The target was a cupin from a Rhodospirillales bacterium.

Target sequence: MIGDFNEIDIEGGWETPEGYPPTVGSKILSGGLDEANRTGRCTLLMRYLPGTDDPRVLSHDFFEEVWVLDGEMDWLDADGGIVQHIPKNSYVCRPPHVPHGPFRSKTGCLILVNFYYADEGE

Starting minibinder sequence: NELKEYAKIIRRIAEVKKGDLVYSVYAMVSGNKARVFVEVRKKGKGTSLDIEPFFYDVKELEENLEEIKKELLEIAKNFKGAKKYFR

Predicted starting complex, target first:
Amino acid sequence: MIGDFNEIDIEGGWETPEGYPPTVGSKILSGGLDEANRTGRCTLLMRYLPGTDDPRVLSHDFFEEVWVLDGEMDWLDADGGIVQHIPKNSYVCRPPHVPHGPFRSKTGCLILVNFYYADEGE
Amino acid sequence: NELKEYAKIIRRIAEVKKGDLVYSVYAMVSGNKARVFVEVRKKGKGTSLDIEPFFYDVKELEENLEEIKKELLEIAKNFKGAKKYFR
């Protein structure tokens, strides 16, 4: 119900987003984006299974905030070297058009992700 | 940190459409350094695939801006892998 705490099933119900490796799953916790009209917000949970490797470099025309709830990941350079190891409790806010990736997660991770279009010029 | 925010600027410096795809060239400036890259997205979508970044001193970028824009757009329009990675 809206406004109540909900227990989230971490074991199932994952859907792989288009273009992602099959080892990545997501589930929407609340909200939604209207990308065509550049409005809205959503909060989602993403799960990376151990051994996940996503070679893409991505950016968004919306804000992205990420909190690593469990596990870890590595941000890699083009040669596969580690630019940054990203442990549990790491946080980032990426304004529009800030590139991110490639990423790898040797042990897997669970991340909380918030996407939103901001009217305040951020 | 407000002072650091003044040192970092992201600007779209070129854009072209080819079919359902939109190619935009951005420069992300921090101090005297610039990262220049191409975003490729499907029309109406908010997530882009970034194609191989290039790095410049800001002065170098300013002096060669039109040539760099043209070169990057040609690379992007010939990049065949973009369709594989879109949602």

All structures and outcomes described here were computed from predicted models of the interface, and none was measured.

For the binder carrying L49I+R87D, predicted association with the target was on par with the starting design, which remained the incumbent. On the binder's fourth strand, Ile49 packed against target Arg56 as leucine had, while Asp87 gave up only a glancing contact with target Glu18.

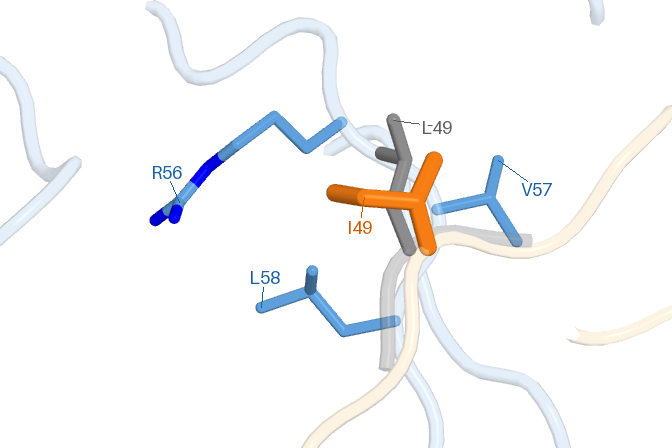
L49I is shown beside target Arg56, Val57 and Leu58, with the old side chain gray, the new one orange and the target's residues blue. Throughout, dashed lines are the polar contacts of just the one model drawn; the text counts only contacts that most of the models share.

E39R+R87E amounted to a large downgrade in predicted binding, and no reliable pose emerged. Glu39, on the binder's third strand, had hydrogen-bonded to target Ser59 and His97. Since position 87 had already tolerated an acid, the likelier cause was replacing this hydrogen-bond acceptor with a long, positive donor.

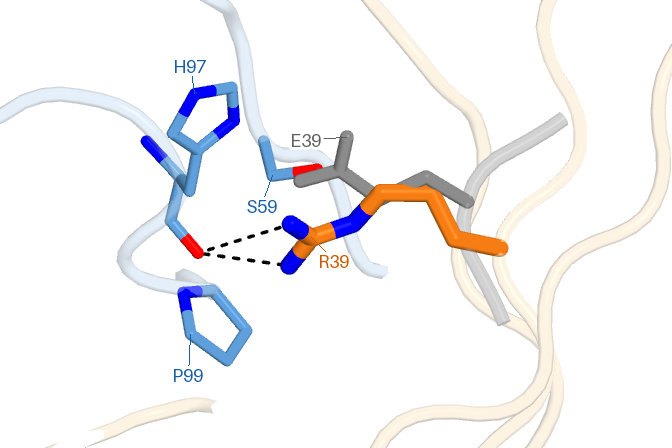
E39R is shown with target Ser59, His97 and Pro99.

Under R35Y+S48M, predicted affinity fell steeply, and the binder could not be placed with confidence. Binder Arg35 had only grazed target Pro99, whereas binder Ser48 had paired backbone to backbone with target Ser59. A longer side chain might have crowded that pairing, although the tyrosine could equally have been responsible.

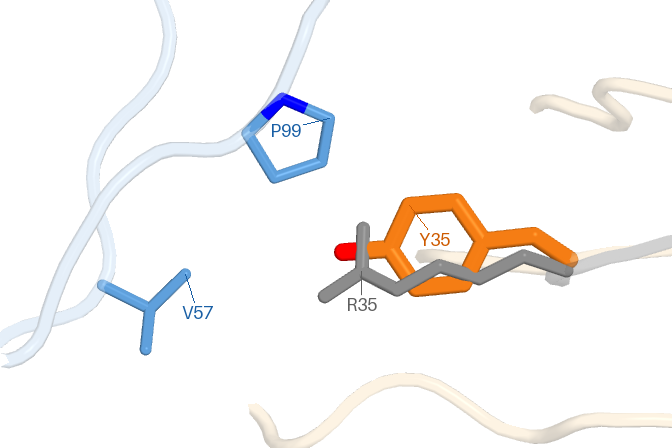
R35Y is laid onto the earlier pose, near target Val57 and Pro99.

With G46F+T47D, modelled association was strongly disfavored relative to the incumbent, leaving no dependable pose. The backbone of Gly46, in a binder loop, had hydrogen-bonded to target Glu35 and Asp61, and the adjoining Thr47 had packed against target Leu58 and His60 while hydrogen-bonding to the latter. Both a bulky ring and an added charge were plausibly unwelcome at such close quarters.

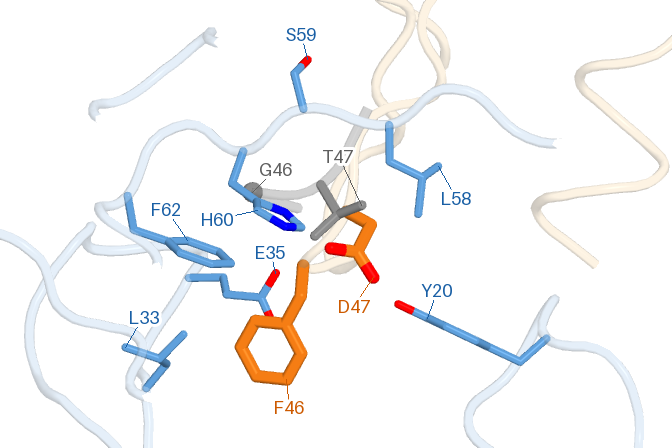
G46F+T47D is laid onto the earlier pose, among target residues including Glu35, Leu58 and His60.

T47V+R87K was likewise a large downgrade in predicted binding, with no trustworthy placement. Valine has nearly the shape of threonine but lacks the hydroxyl with which binder Thr47 could bond to target His60. Because the other edit was conservative and peripheral, the result suggested that this hydroxyl mattered.

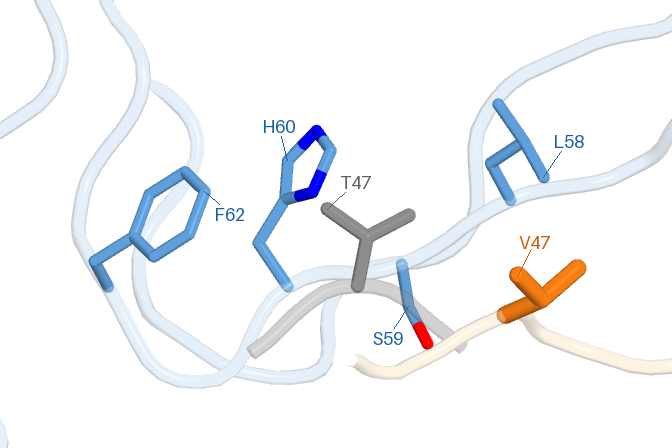
T47V is laid onto the earlier pose, beside target Leu58, Ser59, His60 and Phe62.

Under F37Y+I51V, predicted affinity rose, and this candidate became the incumbent. On the binder's third strand, Tyr37 preserved phenylalanine's packing against target Pro99 and added a hydrogen bond to the backbone of target His97. Binder position 51 had no steady target contact before or after, so the new hydroxyl was the more natural explanation, although it was not tested alone.

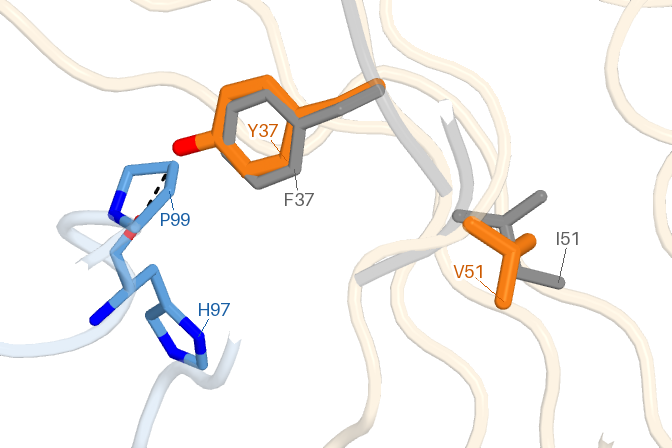
F37Y+I51V is shown with target His97 and Pro99.

For the binder carrying R41K+G46A, predicted association was heavily disfavored, and no convincing pose was found. Binder Arg41 had lain near the like-charged target Arg38, and lysine kept that charge. Suspicion therefore fell on the binder loop, where even a methyl group might have disturbed the backbone geometry that let Gly46 reach target Glu35 and Asp61.

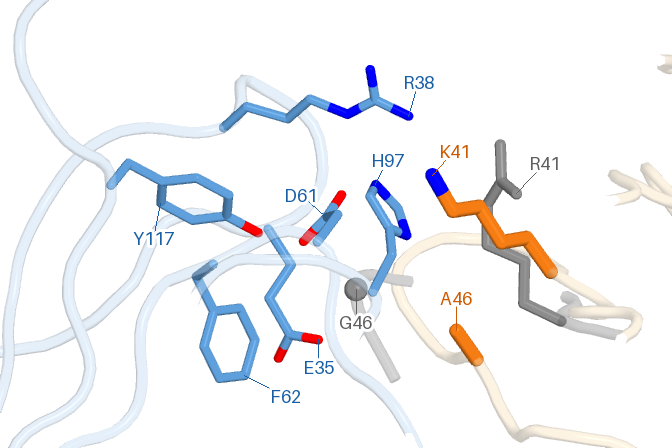
R41K+G46A is laid onto the earlier pose, near target residues including Glu35, Arg38 and Asp61.

G46H+T47L represented a severe downgrade in modelled binding and also yielded no reliable pose. It put a ring where binder Gly46 had approached target Glu35 and Asp61, and removed the binder hydroxyl that had bonded to target His60. Either change could have sufficed.

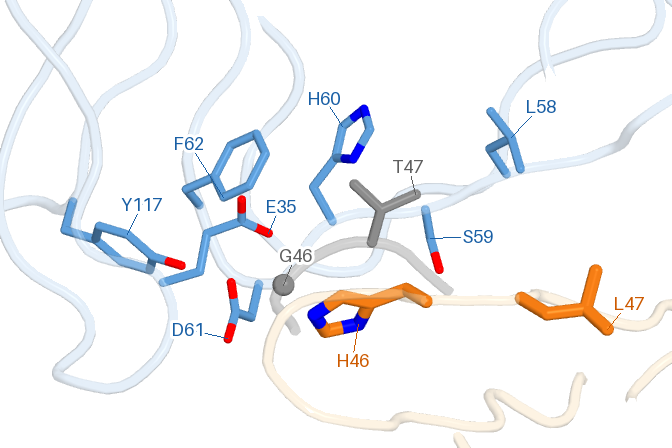
G46H+T47L is laid onto the earlier pose, among target residues including Glu35, Leu58, His60 and Asp61.

Under Y37D+K45I, predicted affinity declined. Binder Asp37 still packed against target Pro99 but lost the hydrogen bond to the target His97 backbone, presumably because a short carboxylate could not replace tyrosine's far-reaching donor. In the binder loop, Lys45 had brushed target Glu35 and Asp61, whereas isoleucine brushed only Glu35, and losing a positive charge near these acids may have added to the cost.

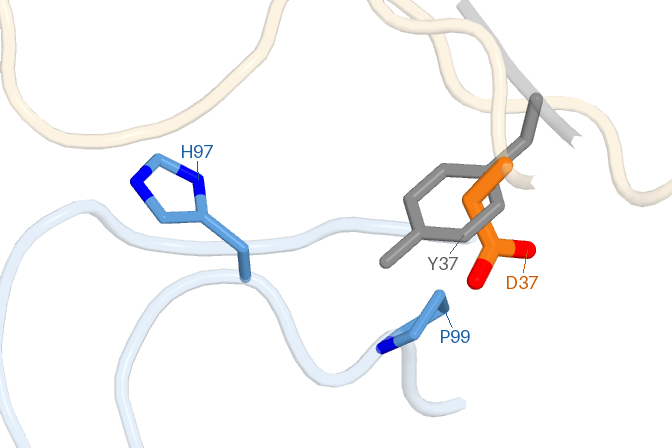
Y37D is shown with target His97 and Pro99.

With E39Q+L49V, predicted association was strongly disfavored relative to the incumbent. Binder Gln39 still bonded to target Ser59, but it bonded to target His97 through that residue's backbone and no longer packed against it. Binder Val49 packed on target Leu58 instead of Arg56, and binder Tyr6 gained contact with target Val98. These modest rearrangements did not fully explain so large a loss, though the missing charge at position 39 may have contributed.

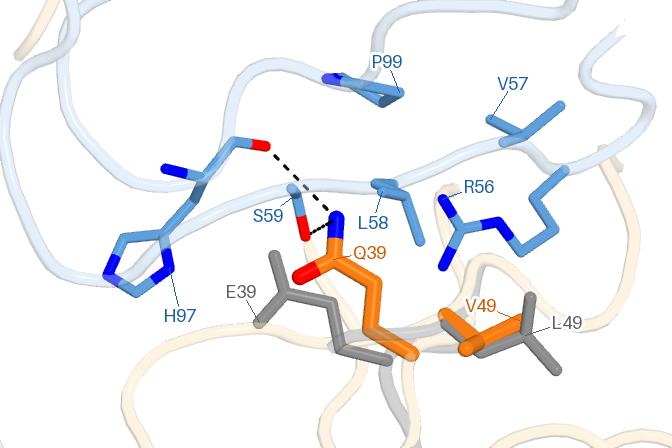
E39Q+L49V is shown with target residues including Arg56, Leu58, Ser59 and His97.

I10G+Y37A was a downgrade in predicted binding. Ile10, on the binder's first strand, had packed against target His97, and binder Tyr37 had engaged both His97 and Pro99; neither small replacement kept a steady contact. The pose shifted, and binder Tyr26 lost its hydrogen bond to His97 while binder Glu39 lost its packing there. The larger side chains thus appeared to hold their neighbours in place around this target loop.

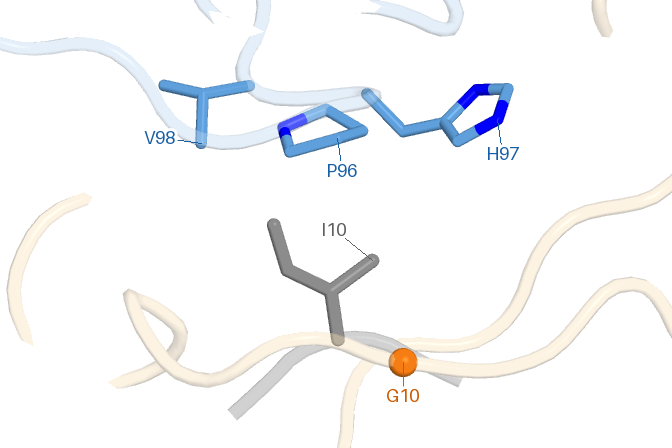
I10G is shown with target Pro96, His97 and Val98.

Under R35N+S48T, modelled affinity went down. Binder Arg35 packed against target Pro99 in the incumbent, and the shorter asparagine lost that contact. Binder Thr48 kept the backbone pairing with target Ser59 and added both packing and a further hydrogen bond to it. Either those additions failed to repay the loss at Pro99, or the branched side chain carried a cost of its own.

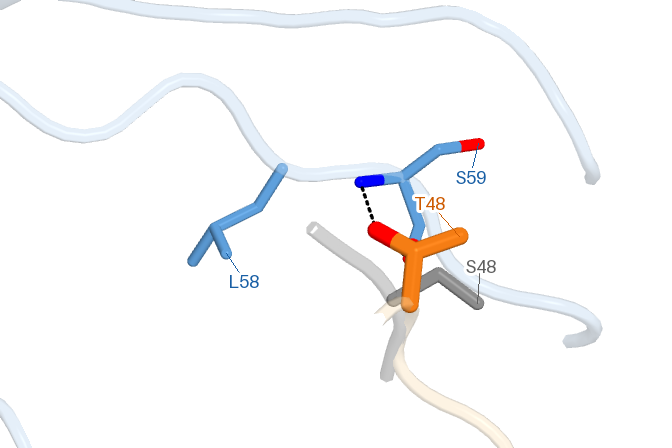
S48T is shown with target Leu58 and Ser59.

For the binder carrying D50V+K77I, predicted association was favored over the incumbent, which it replaced. On the binder's fourth strand, Val50 retained the backbone pairing with target Val57 and extended its packing from target Val57 and Pro99 to Leu58 and Ser59. A nonpolar, strand-favoring residue probably suited this largely hydrophobic patch better than aspartate. Ile77, on the binder's second helix, had no steady target contact, although an indirect contribution could not be excluded.

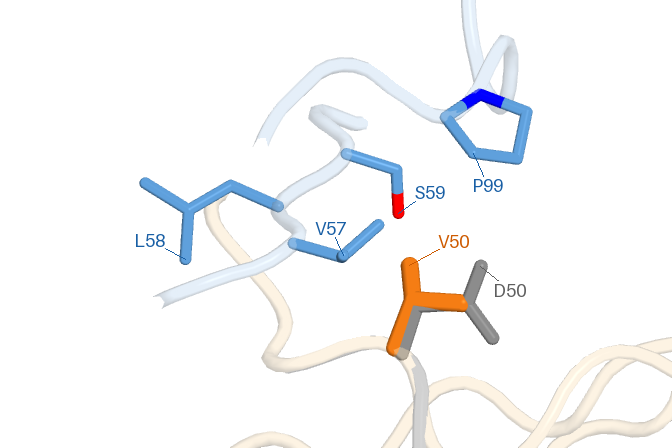
D50V is shown with target Val57, Leu58, Ser59 and Pro99.

Y26K+E39W brought a large downgrade in predicted binding. Tyr26, on the binder's second strand, had packed against and hydrogen-bonded to target His97, which lysine scarcely reached. Binder Trp39 packed on target Ser59 and His97 but formed neither of glutamate's hydrogen bonds. Binder Tyr37 also lost its bond to the His97 backbone, and binder Arg35 and Val50 lost their packing on target Pro99. Bulk apparently could not substitute for the polar network.

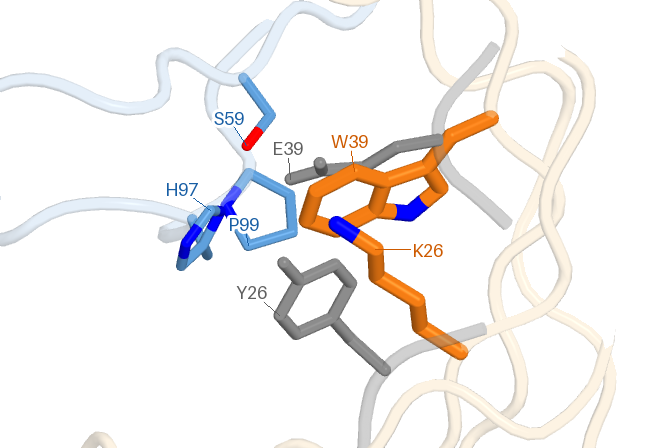
Y26K+E39W is shown with target Ser59, His97 and Pro99.

Under I10V+V50A, predicted affinity dropped sharply. Binder Ile10 had been packing against target His97 and Val98, whereas valine only grazed His97. Binder Ala50 kept its backbone pairing but lost contact with target Leu58 and Ser59, and binder Arg35 came away from target Pro99. Although binder Glu39 gained packing on Ser59, the two shortened side chains probably left the interface underfilled.

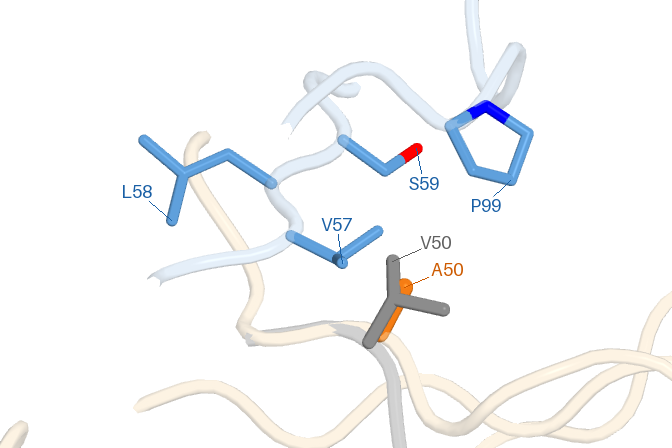
V50A is shown with target Val57, Leu58, Ser59 and Pro99.

With P53S+G81E, predicted association was favored, and this candidate became the incumbent. Neither position 53, on the binder's fourth strand, nor position 81, on its third helix, contacted the target steadily before or after. Binder Glu39 even lost its packing on target His97, as did binder Val50 on target Pro99, so the contacts did not explain the gain. Removing proline from a strand and glycine from a helix may have steadied the binder's fold.

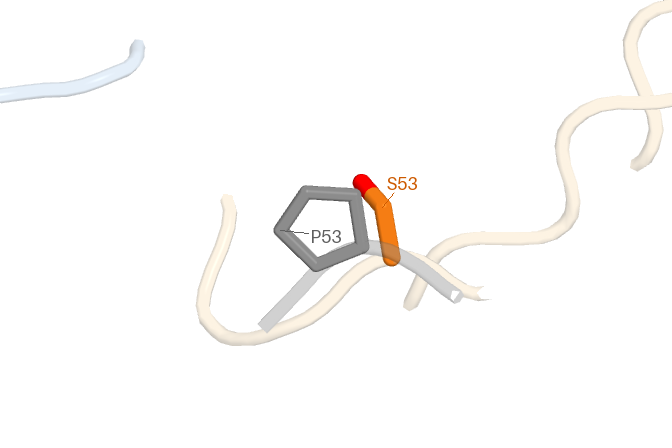
P53S is shown with no target residue close enough to be drawn.

Y26Q+G46N was a large downgrade in predicted binding. Binder Gln26 kept only a faint contact with target His97 in place of tyrosine's packing and hydrogen bond. Binder Asn46 preserved glycine's backbone bonds and added hydrogen bonds to target Glu35, Asp61 and Tyr117. However, binder Gly44 lost its backbone pairing with target Ala36, and binder Thr47 lost its hold on target His60, suggesting that the new side chain was accommodated at its neighbours' expense.

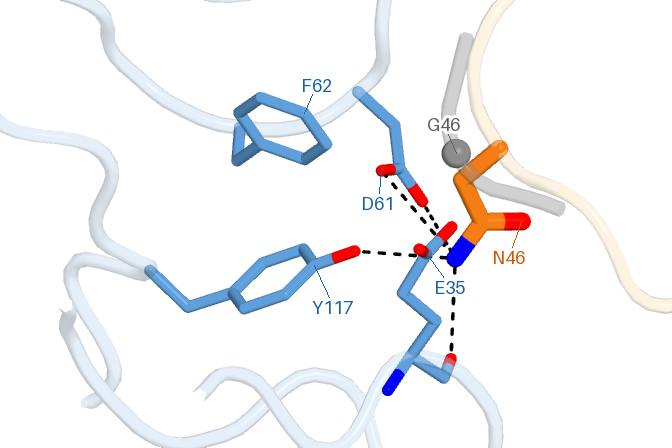
G46N is shown with target Glu35, Asp61, Phe62 and Tyr117.

The best design overall carried F37Y+D50V+I51V+P53S+K77I+G81E. It was predicted to bind far better than the starting design, and its interface was modelled with confidence.

Final sequence: NELKEYAKIIRRIAEVKKGDLVYSVYAMVSGNKARVYVEVRKKGKGTSLVVESFFYDVKELEENLEEIKKELLEIAINFKEAKKYFR

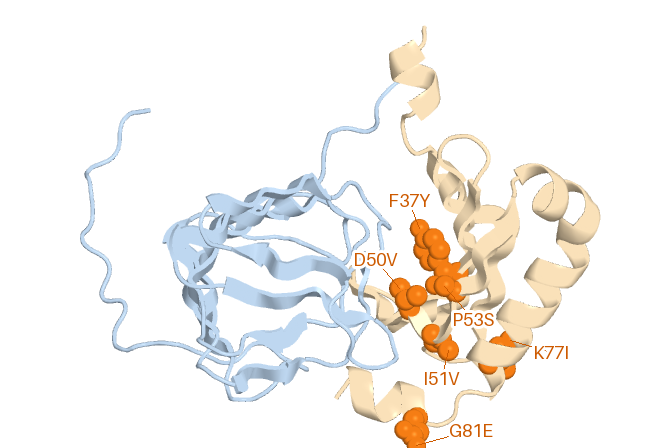
The final complex is shown with the target pale blue, the binder pale orange and the side chains that differ from the start as orange spheres.

Taken together, the predictions favored a binder that paired its fourth strand with the target, joining the backbones of binder Ser48 and Val50 to those of target Ser59 and Val57. Along that strand they favored threonine at 47 for packing and hydrogen bonding at target His60, serine at 48, leucine or isoleucine at 49 against target Arg56, and valine at 50 against target Val57 and Leu58. In the preceding binder loop, Gly44 and Gly46 supplied backbone bonds to target Ala36, Glu35 and Asp61.

Around target His97, Val98 and Pro99, the predictions favored substantial side chains on the binder: isoleucine at 10, tyrosines at 26 and 37 that could both pack and hydrogen-bond, and Met28 and Arg35 against the proline. Binder Glu39, which retained its bond to target Ser59, was preferred to each replacement tried. Because edits came in pairs, these individual preferences remained inferences. On that evidence, the changes to avoid were adding a side chain at binder position 46, losing the hydroxyl at 47, replacing the glutamate at 39, and trimming the residues that covered the target's His97 loop.